Substitutions in a minibinder against a DUF2293 protein

The target is a DUF2293 domain-containing protein from Alphaproteobacteria.

Target sequence: MGRKGRSSAVKGFPEGPEASDRHSRIRRAVRALAPGIPSFEYSEVVDHAVGSPGLRHAAPETAAWLSLVAVVRHVHTDYDSLLDSGYAHEAARFFVLAAINATLKTWGCRRQVSASEASDP

Starting binder sequence: MSVDDLSKKDKILYNLFEKLADSAKEEGSSPAEREEEIRTGLKAFRKERGFNDKQLKDLRKLFEELFQ

Structure prediction before any mutation:
């Protein structure tokens, strides 16, 4: 019953109350970044930020941003089609920057992805 | 060289760069920002498509026209 939000581990590991806080901070960060994000994409971004092993140790706000960009890139651009055609990840990320930023702008996001940020996961 | 001379694969990348150029124009990009975008696009064509220096010189002209 009380395991959610109360689950505890050895001090220094992010579990229990810290995991619940992190999830809440991620949800808030996504809404702050993209106030107009549709409900479906909002859920995908939060799930990606919470569940991705590579983001487990990132600050909540960083995980939210990287996940927002990743979900937009995979869902709202030709990125996966470029990869399927054999293009390197770096090139594919560059060529879809305009589509990423156009989608983010539509959702009220004031932050843009730069070429150097496109290189990061 | 014209866009019609590009292969099907190369036209896909060119059209994506055109969207980058259109977005940059709408945002009021500076000449320095446009040059950086052109340089990055040309580097990608060299690396991914094996364009030689002559092909890159021709492609650069096409990219520059997108900002006109």
């Amino acid at each position: 019953m009380g395991r959610k939000g109360r689950s505890s581990a050895v001090k220094g590991f992010p579990e229990g109350p810290e995991a619940s806080d992190r999830h809440s901070r991620i949800r808030r960060a996504v809404r702050a970044l993209a106030p107009g994000i549709p409900s479906f994409e909002y859920s995908e971004v939060v799930d990606h930020a919470v569940g991705s092993p590579g983001l487990r140790h990132a600050a909540p706000e960083t995980a939210a941003w990287l996940s927002l960009v990743a979900v937009v890139r995979h869902v709202h651009t030709d990125y996966d089609s470029l990869l399927d055609s054999g293009y390197a990840h770096e090139a594919a990320r560059f060529f879809v920057l305009a589509a990423i930023n156009a989608t983010l702008k539509t959702w009220g996001c004031r932050r843009q992805v730069s070429a150097s940020e496109a290189s990061d996961p | 060289m014209s866009v019609d001379d590009l292969s099907k694969k190369d036209k896909i990348l060119y059209n994506l760069f055109e969207k980058l150029a259109d977005s940059a124009k709408e945002e009021g990009s500076s000449p320095a920002e446009r040059e950086e975008e052109i340089r990055t696009g040309l580097k990608a064509f060299r690396k991914e498509r094996g364009f030689n220096d002559k092909q890159l010189k021709d492609l650069r002209k096409l990219f520059e026209e997108l900002f006109q």

All structures and binding effects described here are computed predictions, not measurements.

Problem. The binder changes leucine 13 to alanine in helix 1, and threonine 40 to tyrosine and glycine 41 to leucine in helix 2. Leu13 rests against target Tyr87 and Phe95, Thr40 meets target Phe94, and Gly41 grazes both phenylalanines. Briefly, what happens to binding?

Solution. Predicted binding is greatly impaired, and no reliable bound arrangement emerges. Lost hydrophobic contact or crowding near the phenylalanines could be responsible. The starting sequence remains the working design, the best so far, from which each variant is made and against which it is judged.

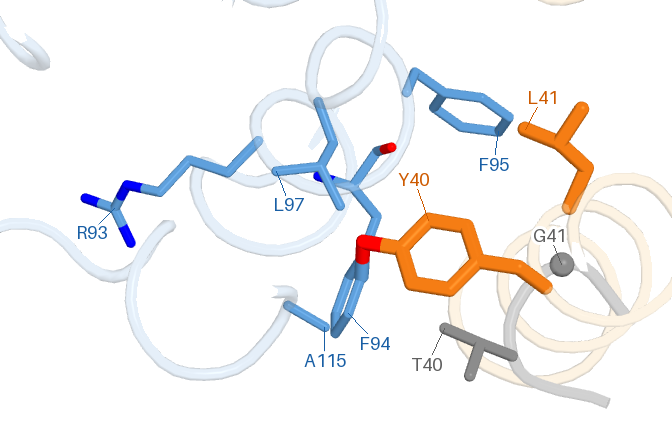
Threonine 40 to tyrosine and glycine 41 to leucine near target Phe94 and Phe95, with old side chains gray, new ones orange and target residues blue. Dashes in these pictures mark polar contacts in a single prediction; the text counts only contacts that most of the models share.

Problem. Binder Leu20, in helix 1, lies against target Phe94, Leu97 and Ala98. Would changing leucine 20 to alanine leave binding unaffected?

Solution. No, predicted binding drops sharply. The binder cannot be placed with confidence, probably because a lone methyl group leaves this nonpolar patch uncovered and offers nothing in exchange.

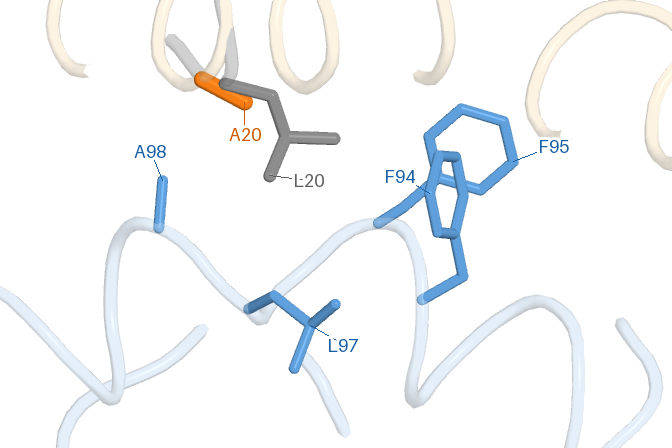
Leucine 20 to alanine, overlaid on the earlier pose, near target Phe94, Leu97 and Ala98.

Problem. Binder Leu13 touches the rings of target Tyr87 and Phe95. Does leucine 13 to valine alter the stability of the association?

Solution. Yes, the modelled association becomes far less stable, with no dependable pose. Valine is still hydrophobic, but it is shorter and less suited to a helix, so reach and shape seem to matter here.

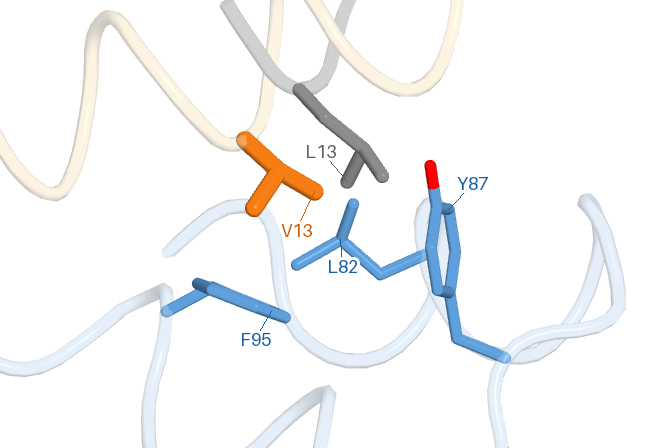
Leucine 13 to valine near target Leu82, Tyr87 and Phe95.

Problem. Binder Ser23, in helix 1, only brushes target Ala98. In what direction, if any, would serine 23 to phenylalanine move binding?

Solution. Upward, in the prediction. The ring spreads over target Asn101, Ala102 and Gln112, and binder Glu27 gains a hydrogen bond to that glutamine. The larger side chain probably buries surface that serine cannot reach. Phe23 joins the working design.

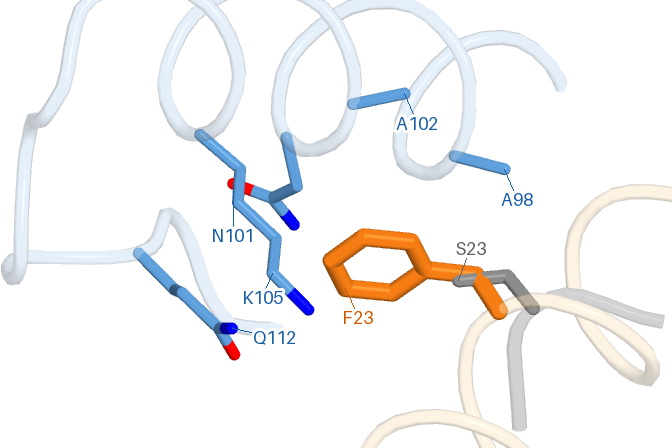
Serine 23 to phenylalanine near target Asn101, Ala102 and Gln112.

Problem. Binder Leu20 covers target Phe94, Leu97 and Ala98, while binder Glu36, in helix 2, has no lasting partner. Do leucine 20 to asparagine and glutamate 36 to leucine cost any binding?

Solution. No, the pair gains predicted binding, and both are kept. Asn20 hydrogen-bonds to the backbone of target Phe94 and Ala98, and Leu36 meets target Ala115 and Ser116. Binder Phe23 also reaches target Ala98. Unlike alanine, asparagine may repay the lost packing with polar bonds, although either substitution could account for the gain.

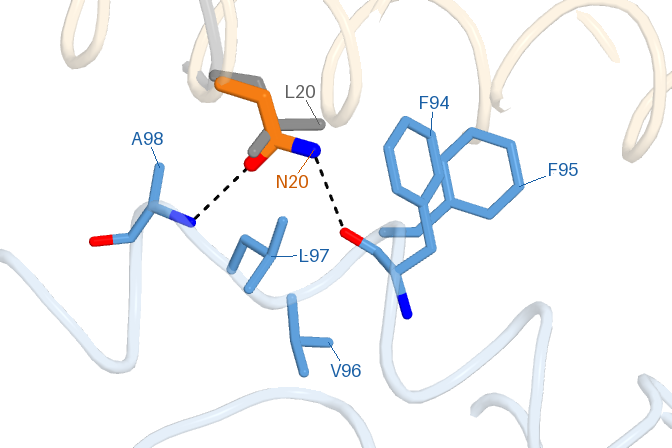
Leucine 20 to asparagine near target Phe94, Leu97 and Ala98.

Problem. Binder Ile12, in helix 1, makes no consistent contact; in helix 2, Thr40 touches target Phe94 and Ala44 touches target Phe95. Is it favorable to combine isoleucine 12 to arginine, threonine 40 to isoleucine and alanine 44 to phenylalanine?

Solution. Yes, the prediction is favorable, and all three enter the working design. Arg12 hydrogen-bonds to target Ser81 and Ser85 and lies along Leu82. Ile40 contacts target Phe94, Ala115 and Ser119, while Phe44 covers target Glu90, Ala91, Phe94, Phe95 and Ser119. Binder Glu37 replaces Leu36 against target Ala115. Fuller burial of the target's rings and the new hydrogen bonds may both help, but their shares cannot be separated.

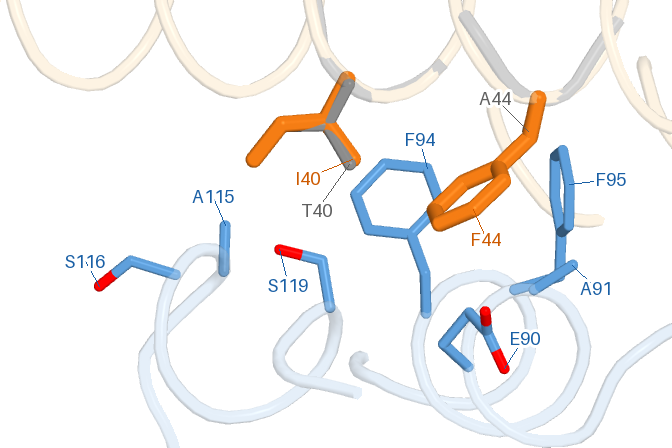
Alanine 44 to phenylalanine and threonine 40 to isoleucine near target Phe94, Phe95 and Ser119.

Problem. Binder Phe44 sits among target Glu90, Ala91, Phe94, Phe95 and Ser119. In brief, what does phenylalanine 44 to arginine do to binding?

Solution. It severely impairs predicted binding, leaving no credible pose. Despite the nearby glutamate, the site is largely nonpolar, and burying a charge there is probably costly.

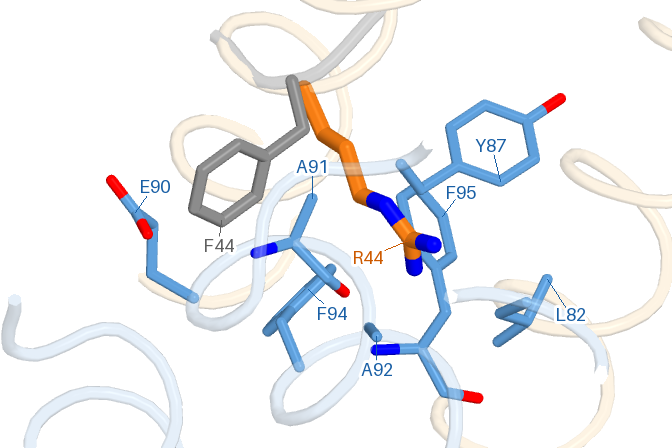
Phenylalanine 44 to arginine, overlaid on the earlier pose, near target Glu90, Phe94 and Phe95.

Problem. In binder helix 2, Ile40 and Phe44 flank target Phe94, and Phe45 meets target Phe95. Would isoleucine 40 to valine, phenylalanine 44 to lysine and phenylalanine 45 to tryptophan leave binding unchanged?

Solution. No, computed binding falls steeply. Val40 loses target Ala115, while Trp45 keeps target Phe95. Binder Lys44 and Lys47 form salt bridges with target Glu90, but these apparently cannot offset poorer hydrophobic packing. That agrees with the arginine result, though lysine is not tested alone.

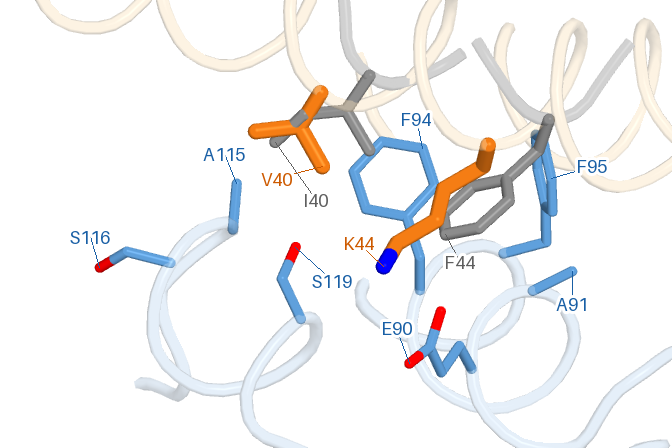
Phenylalanine 44 to lysine and isoleucine 40 to valine near target Glu90, Phe94 and Ala115.

Problem. Binder Asn20 bonds to the target backbone, Glu37 touches target Ala115, and Glu48, in helix 2, contacts target Tyr87 and Ala91 and bonds to the Ala88 backbone. Do asparagine 20 to methionine, glutamate 37 to tyrosine and glutamate 48 to valine make the association more or less stable?

Solution. It is predicted to be much less stable. Met20 and Tyr37 both lie against target Phe94 and Leu97, while Val48 retains only target Tyr87. The backbone hydrogen bonds from positions 20 and 48 disappear, and the added nonpolar contact seemingly fails to replace them.

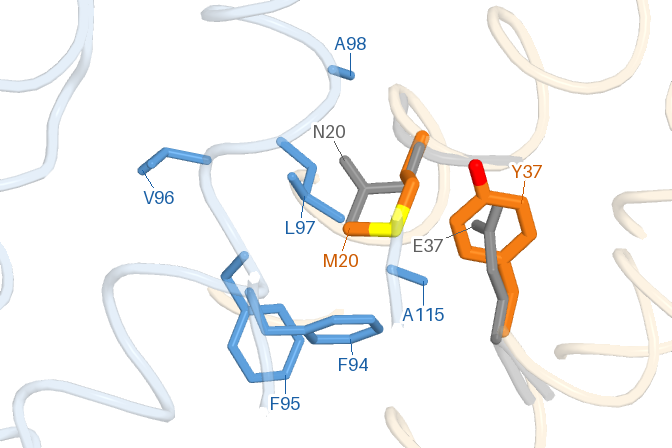
Asparagine 20 to methionine and glutamate 37 to tyrosine near target Phe94, Leu97 and Ala115.

Problem. Binder Glu27, in helix 1, pairs with target Lys105 and Gln112. In helix 2, Lys43 skims target Ser119 and Glu48 holds the target's Tyr87–Ala88 loop. Which way, if any, do glutamate 27 to leucine, lysine 43 to methionine and glutamate 48 to proline move binding?

Solution. Far downward, by prediction, with no trustworthy complex. Polar links are removed at both ends of the interface, and proline may also distort the helix.

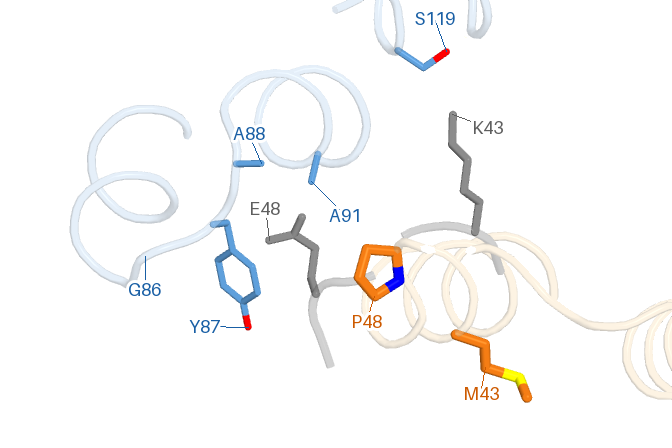
Glutamate 48 to proline and lysine 43 to methionine, overlaid on the earlier pose, near target Tyr87, Ala88 and Ser119.

Problem. Binder Glu37 touches target Ala115, while binder Lys54, in helix 3, has no regular target contact. Do glutamate 37 to leucine and lysine 54 to glutamate cost anything?

Solution. No, predicted binding holds, and the working design stays as it is. Leu37 meets target Phe94 and binder Lys43 forms a salt bridge with target Glu90, but binder Ile40 and Phe44 lose target Ser119. Gains and losses may cancel.

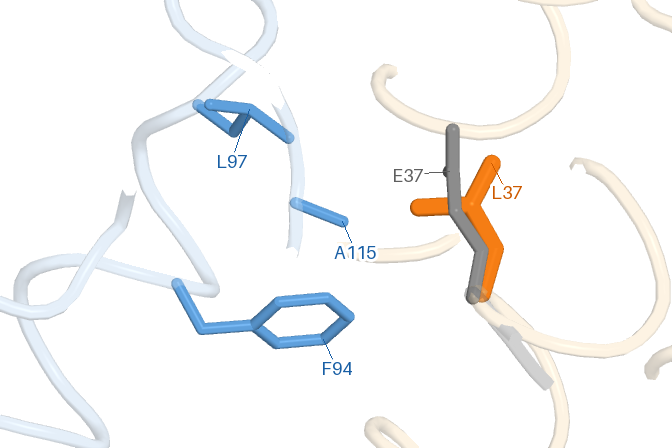
Glutamate 37 to leucine near target Phe94, Leu97 and Ala115.

Problem. Binder Glu27 makes a salt bridge to target Lys105 and a hydrogen bond to target Gln112. Is glutamate 27 to asparagine favorable?

Solution. It is about neutral in the prediction and is not kept. Asn27 hydrogen-bonds to both partners, suggesting that a polar group suffices here without a charge.

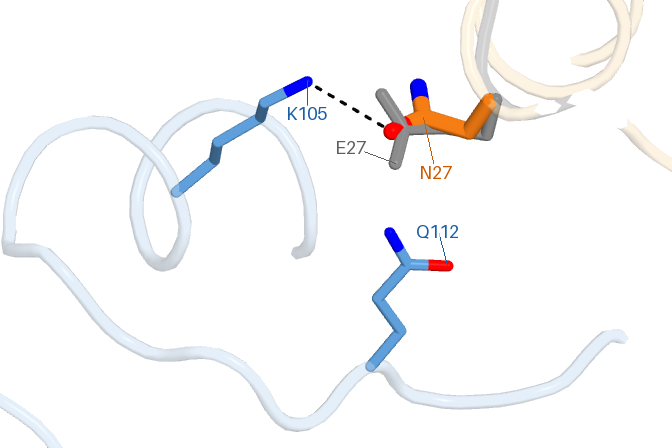
Glutamate 27 to asparagine near target Lys105 and Gln112.

Problem. Binder Leu16, in helix 1, contacts target Leu82 and Phe95; Leu36 now just grazes target Ser116; and Phe44 covers the patch around target Phe94. Briefly, how do leucine 16 to arginine, leucine 36 to tyrosine and phenylalanine 44 to tyrosine affect binding?

Solution. They impair predicted binding. Arg16 adds a salt bridge to target Asp78, Tyr36 meets target Ala115 and Ser116, and Tyr44 keeps most of the old ring's contacts. However, binder Arg12 loses target Ser81, Leu82 and Ser85, perhaps because the two arginines, a helical turn apart, repel each other.

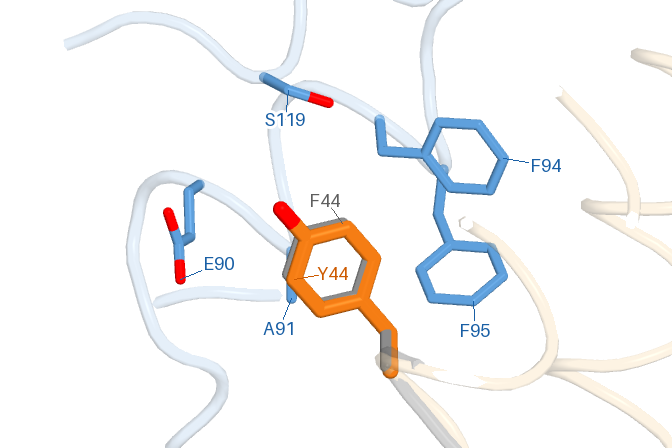
Phenylalanine 44 to tyrosine near target Glu90, Phe94 and Phe95.

Problem. Binder Phe23 covers target Ala98, Asn101, Ala102 and Gln112. Binder Gly41 lies lightly against target Phe94 and Phe95, and binder Phe45 touches the latter. Would phenylalanine 23 to isoleucine, glycine 41 to tryptophan and phenylalanine 45 to valine leave binding unaffected?

Solution. No, modelled binding drops greatly, and the binder's placement becomes uncertain. Two contacting rings are removed, and tryptophan may not fit where glycine sits; any of these could be the cause.

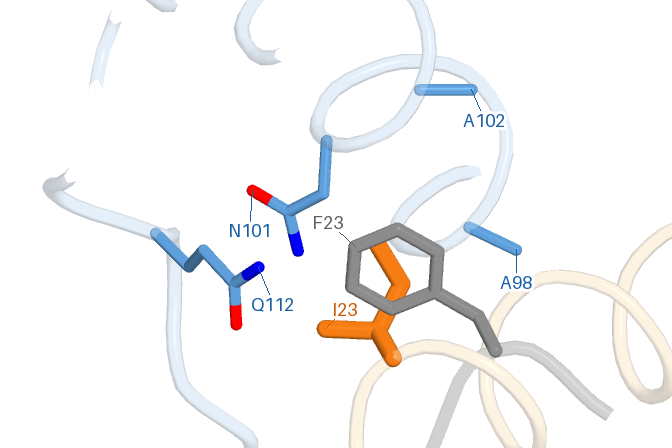
Phenylalanine 23 to isoleucine near target Ala98, Asn101, Ala102 and Gln112.

Problem. Binder Leu13 meets target Tyr87 and Phe95, and binder Glu37 meets target Ala115. Do leucine 13 to phenylalanine and glutamate 37 to valine change the association's stability?

Solution. Yes, it is predicted to be far less stable, with no convincing pose. Position 37 tolerates leucine in an earlier variant, so a poorly fitting ring at 13 is a plausible explanation, though valine could also weaken helix 2.

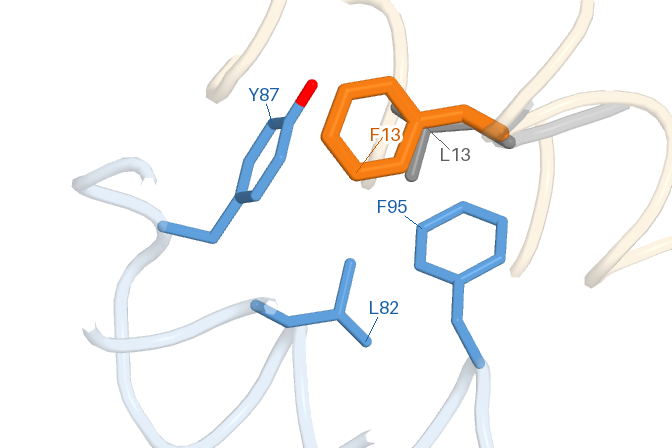
Leucine 13 to phenylalanine, overlaid on the earlier pose, near target Leu82, Tyr87 and Phe95.

Problem. Along binder helix 1, Arg12 bonds to target Ser81 and Ser85, Leu16 touches target Leu82 and Phe95, and Phe23 covers the patch around target Asn101. In what direction, if any, do arginine 12 to tyrosine, leucine 16 to glycine and phenylalanine 23 to threonine move binding?

Solution. Predicted binding moves sharply downward. Tyr12 keeps target Leu82 and bonds to Asp78, but Gly16 and Thr23 scarcely reach the target, and binder Glu27 loses its bond to target Gln112. The helix probably buries less surface, and glycine may loosen it.

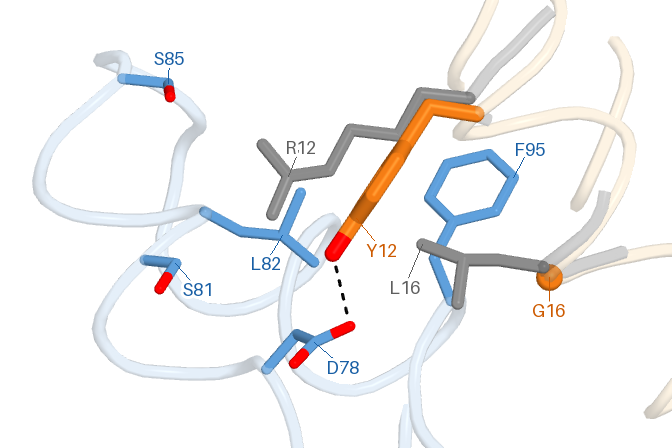
Arginine 12 to tyrosine and leucine 16 to glycine near target Asp78, Leu82 and Phe95.

Problem. In binder helix 2, Phe44 covers target Phe94 and Phe95, Glu48 holds the target's Tyr87–Ala88 loop, and Arg49 touches target Tyr87. Do phenylalanine 44 to leucine, glutamate 48 to serine and arginine 49 to methionine cost any binding?

Solution. No, computed binding holds, though the variant is not adopted. Leu44 keeps the ring's partners except target Ser119, Met49 retains target Tyr87, and Ser48 makes only faint contact. Binder Lys9 and Arg12 gain contacts with target Tyr87, which may compensate. Position 44 apparently need not be aromatic.

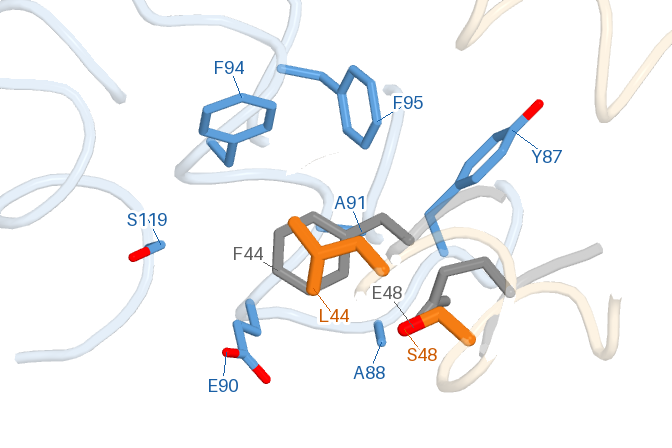
Phenylalanine 44 to leucine and glutamate 48 to serine near target Tyr87, Ala88, Phe94 and Phe95.

Problem. Binder Lys43 hardly reaches target Ser119. Is lysine 43 to glutamate a favorable change?

Solution. It is predicted to be roughly neutral and is not carried forward. Glu43 finds no lasting partner, so this position is probably too peripheral for its charge to matter much.

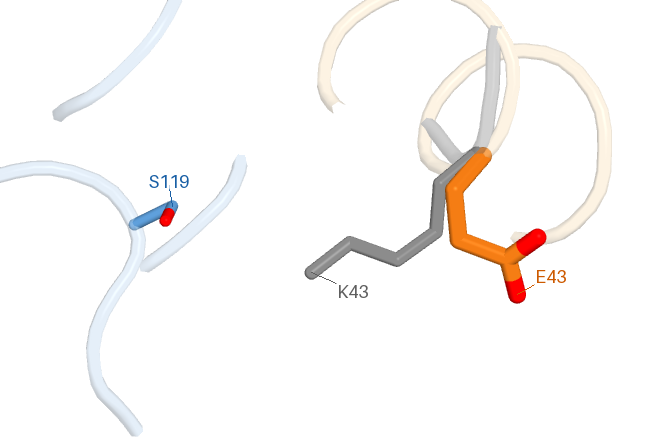
Lysine 43 to glutamate near target Ser119.

Problem. Binder Phe23 contacts target Ala98, Asn101, Ala102 and Gln112, and binder Ile40 contacts target Phe94, Ala115 and Ser119. In short, what do phenylalanine 23 to tyrosine and isoleucine 40 to alanine do to binding?

Solution. They impair predicted binding. Tyr23 gains a hydrogen bond to target Gln112 but loses Ala102, and Ala40 retains only target Phe94. Binder Glu37 and Phe44 also lose target Ala115 and Ser119, respectively. The thinner packing probably outweighs the new bond.

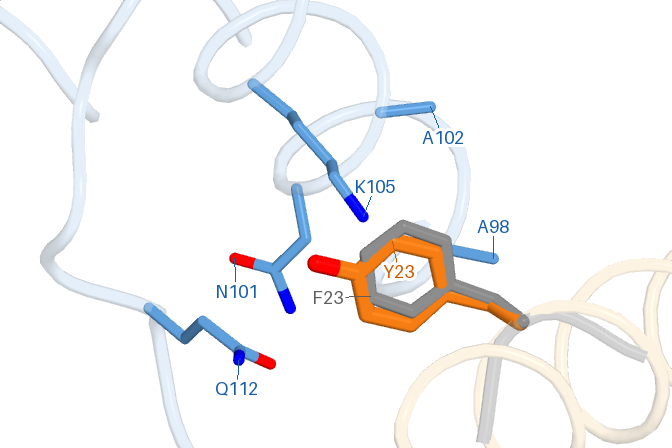
Phenylalanine 23 to tyrosine near target Asn101, Ala102 and Gln112.

The best design overall carries Arg12, Asn20, Phe23, Leu36, Ile40 and Phe44. It is predicted to bind far better than the start, with a confidently modelled interface.

Final binder sequence: MSVDDLSKKDKRLYNLFEKNADFAKEEGSSPAERELEIRIGLKFFRKERGFNDKQLKDLRKLFEELFQ

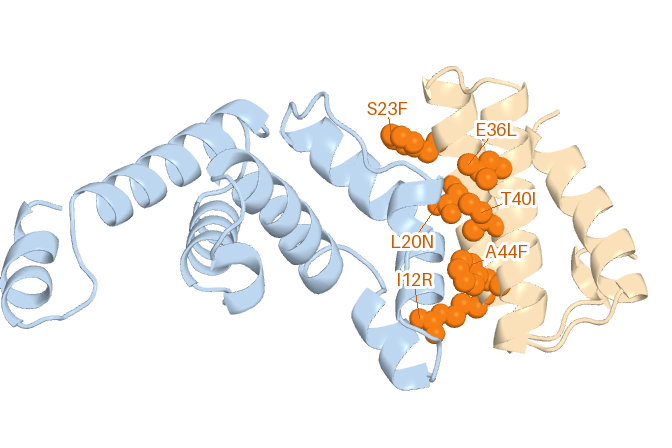
The final complex, with the target pale blue, the binder pale orange and side chains that differ from the start as orange spheres.

Against this target, the predictions favor two helices that enclose target Phe94 and Phe95 with nonpolar side chains. On the binder, that means leucine at 13, where even valine fares poorly, supported by Leu16, Phe17, Ile40 and Phe45. Position 44 suits phenylalanine, with leucine tolerated in one combination. Phenylalanine at 23 extends the interface toward target Asn101 and is the only gain traced to a single substitution.

Around this core, the predictions favor polar binder residues with partners in reach: Arg12 for target Ser81 and Ser85, Asn20 for the target backbone, and glutamate or asparagine at 27 for target Lys105 and Gln112. Binder positions 37, 43, 48 and 49 allow some variation. The predictions argue against shortening Leu13, placing alanine at 20 or putting a positive charge at 44. On the weaker evidence of combined substitutions, they also discourage bulk at 41, proline at 48, glycine or arginine at 16, and smaller side chains at 23 and 40.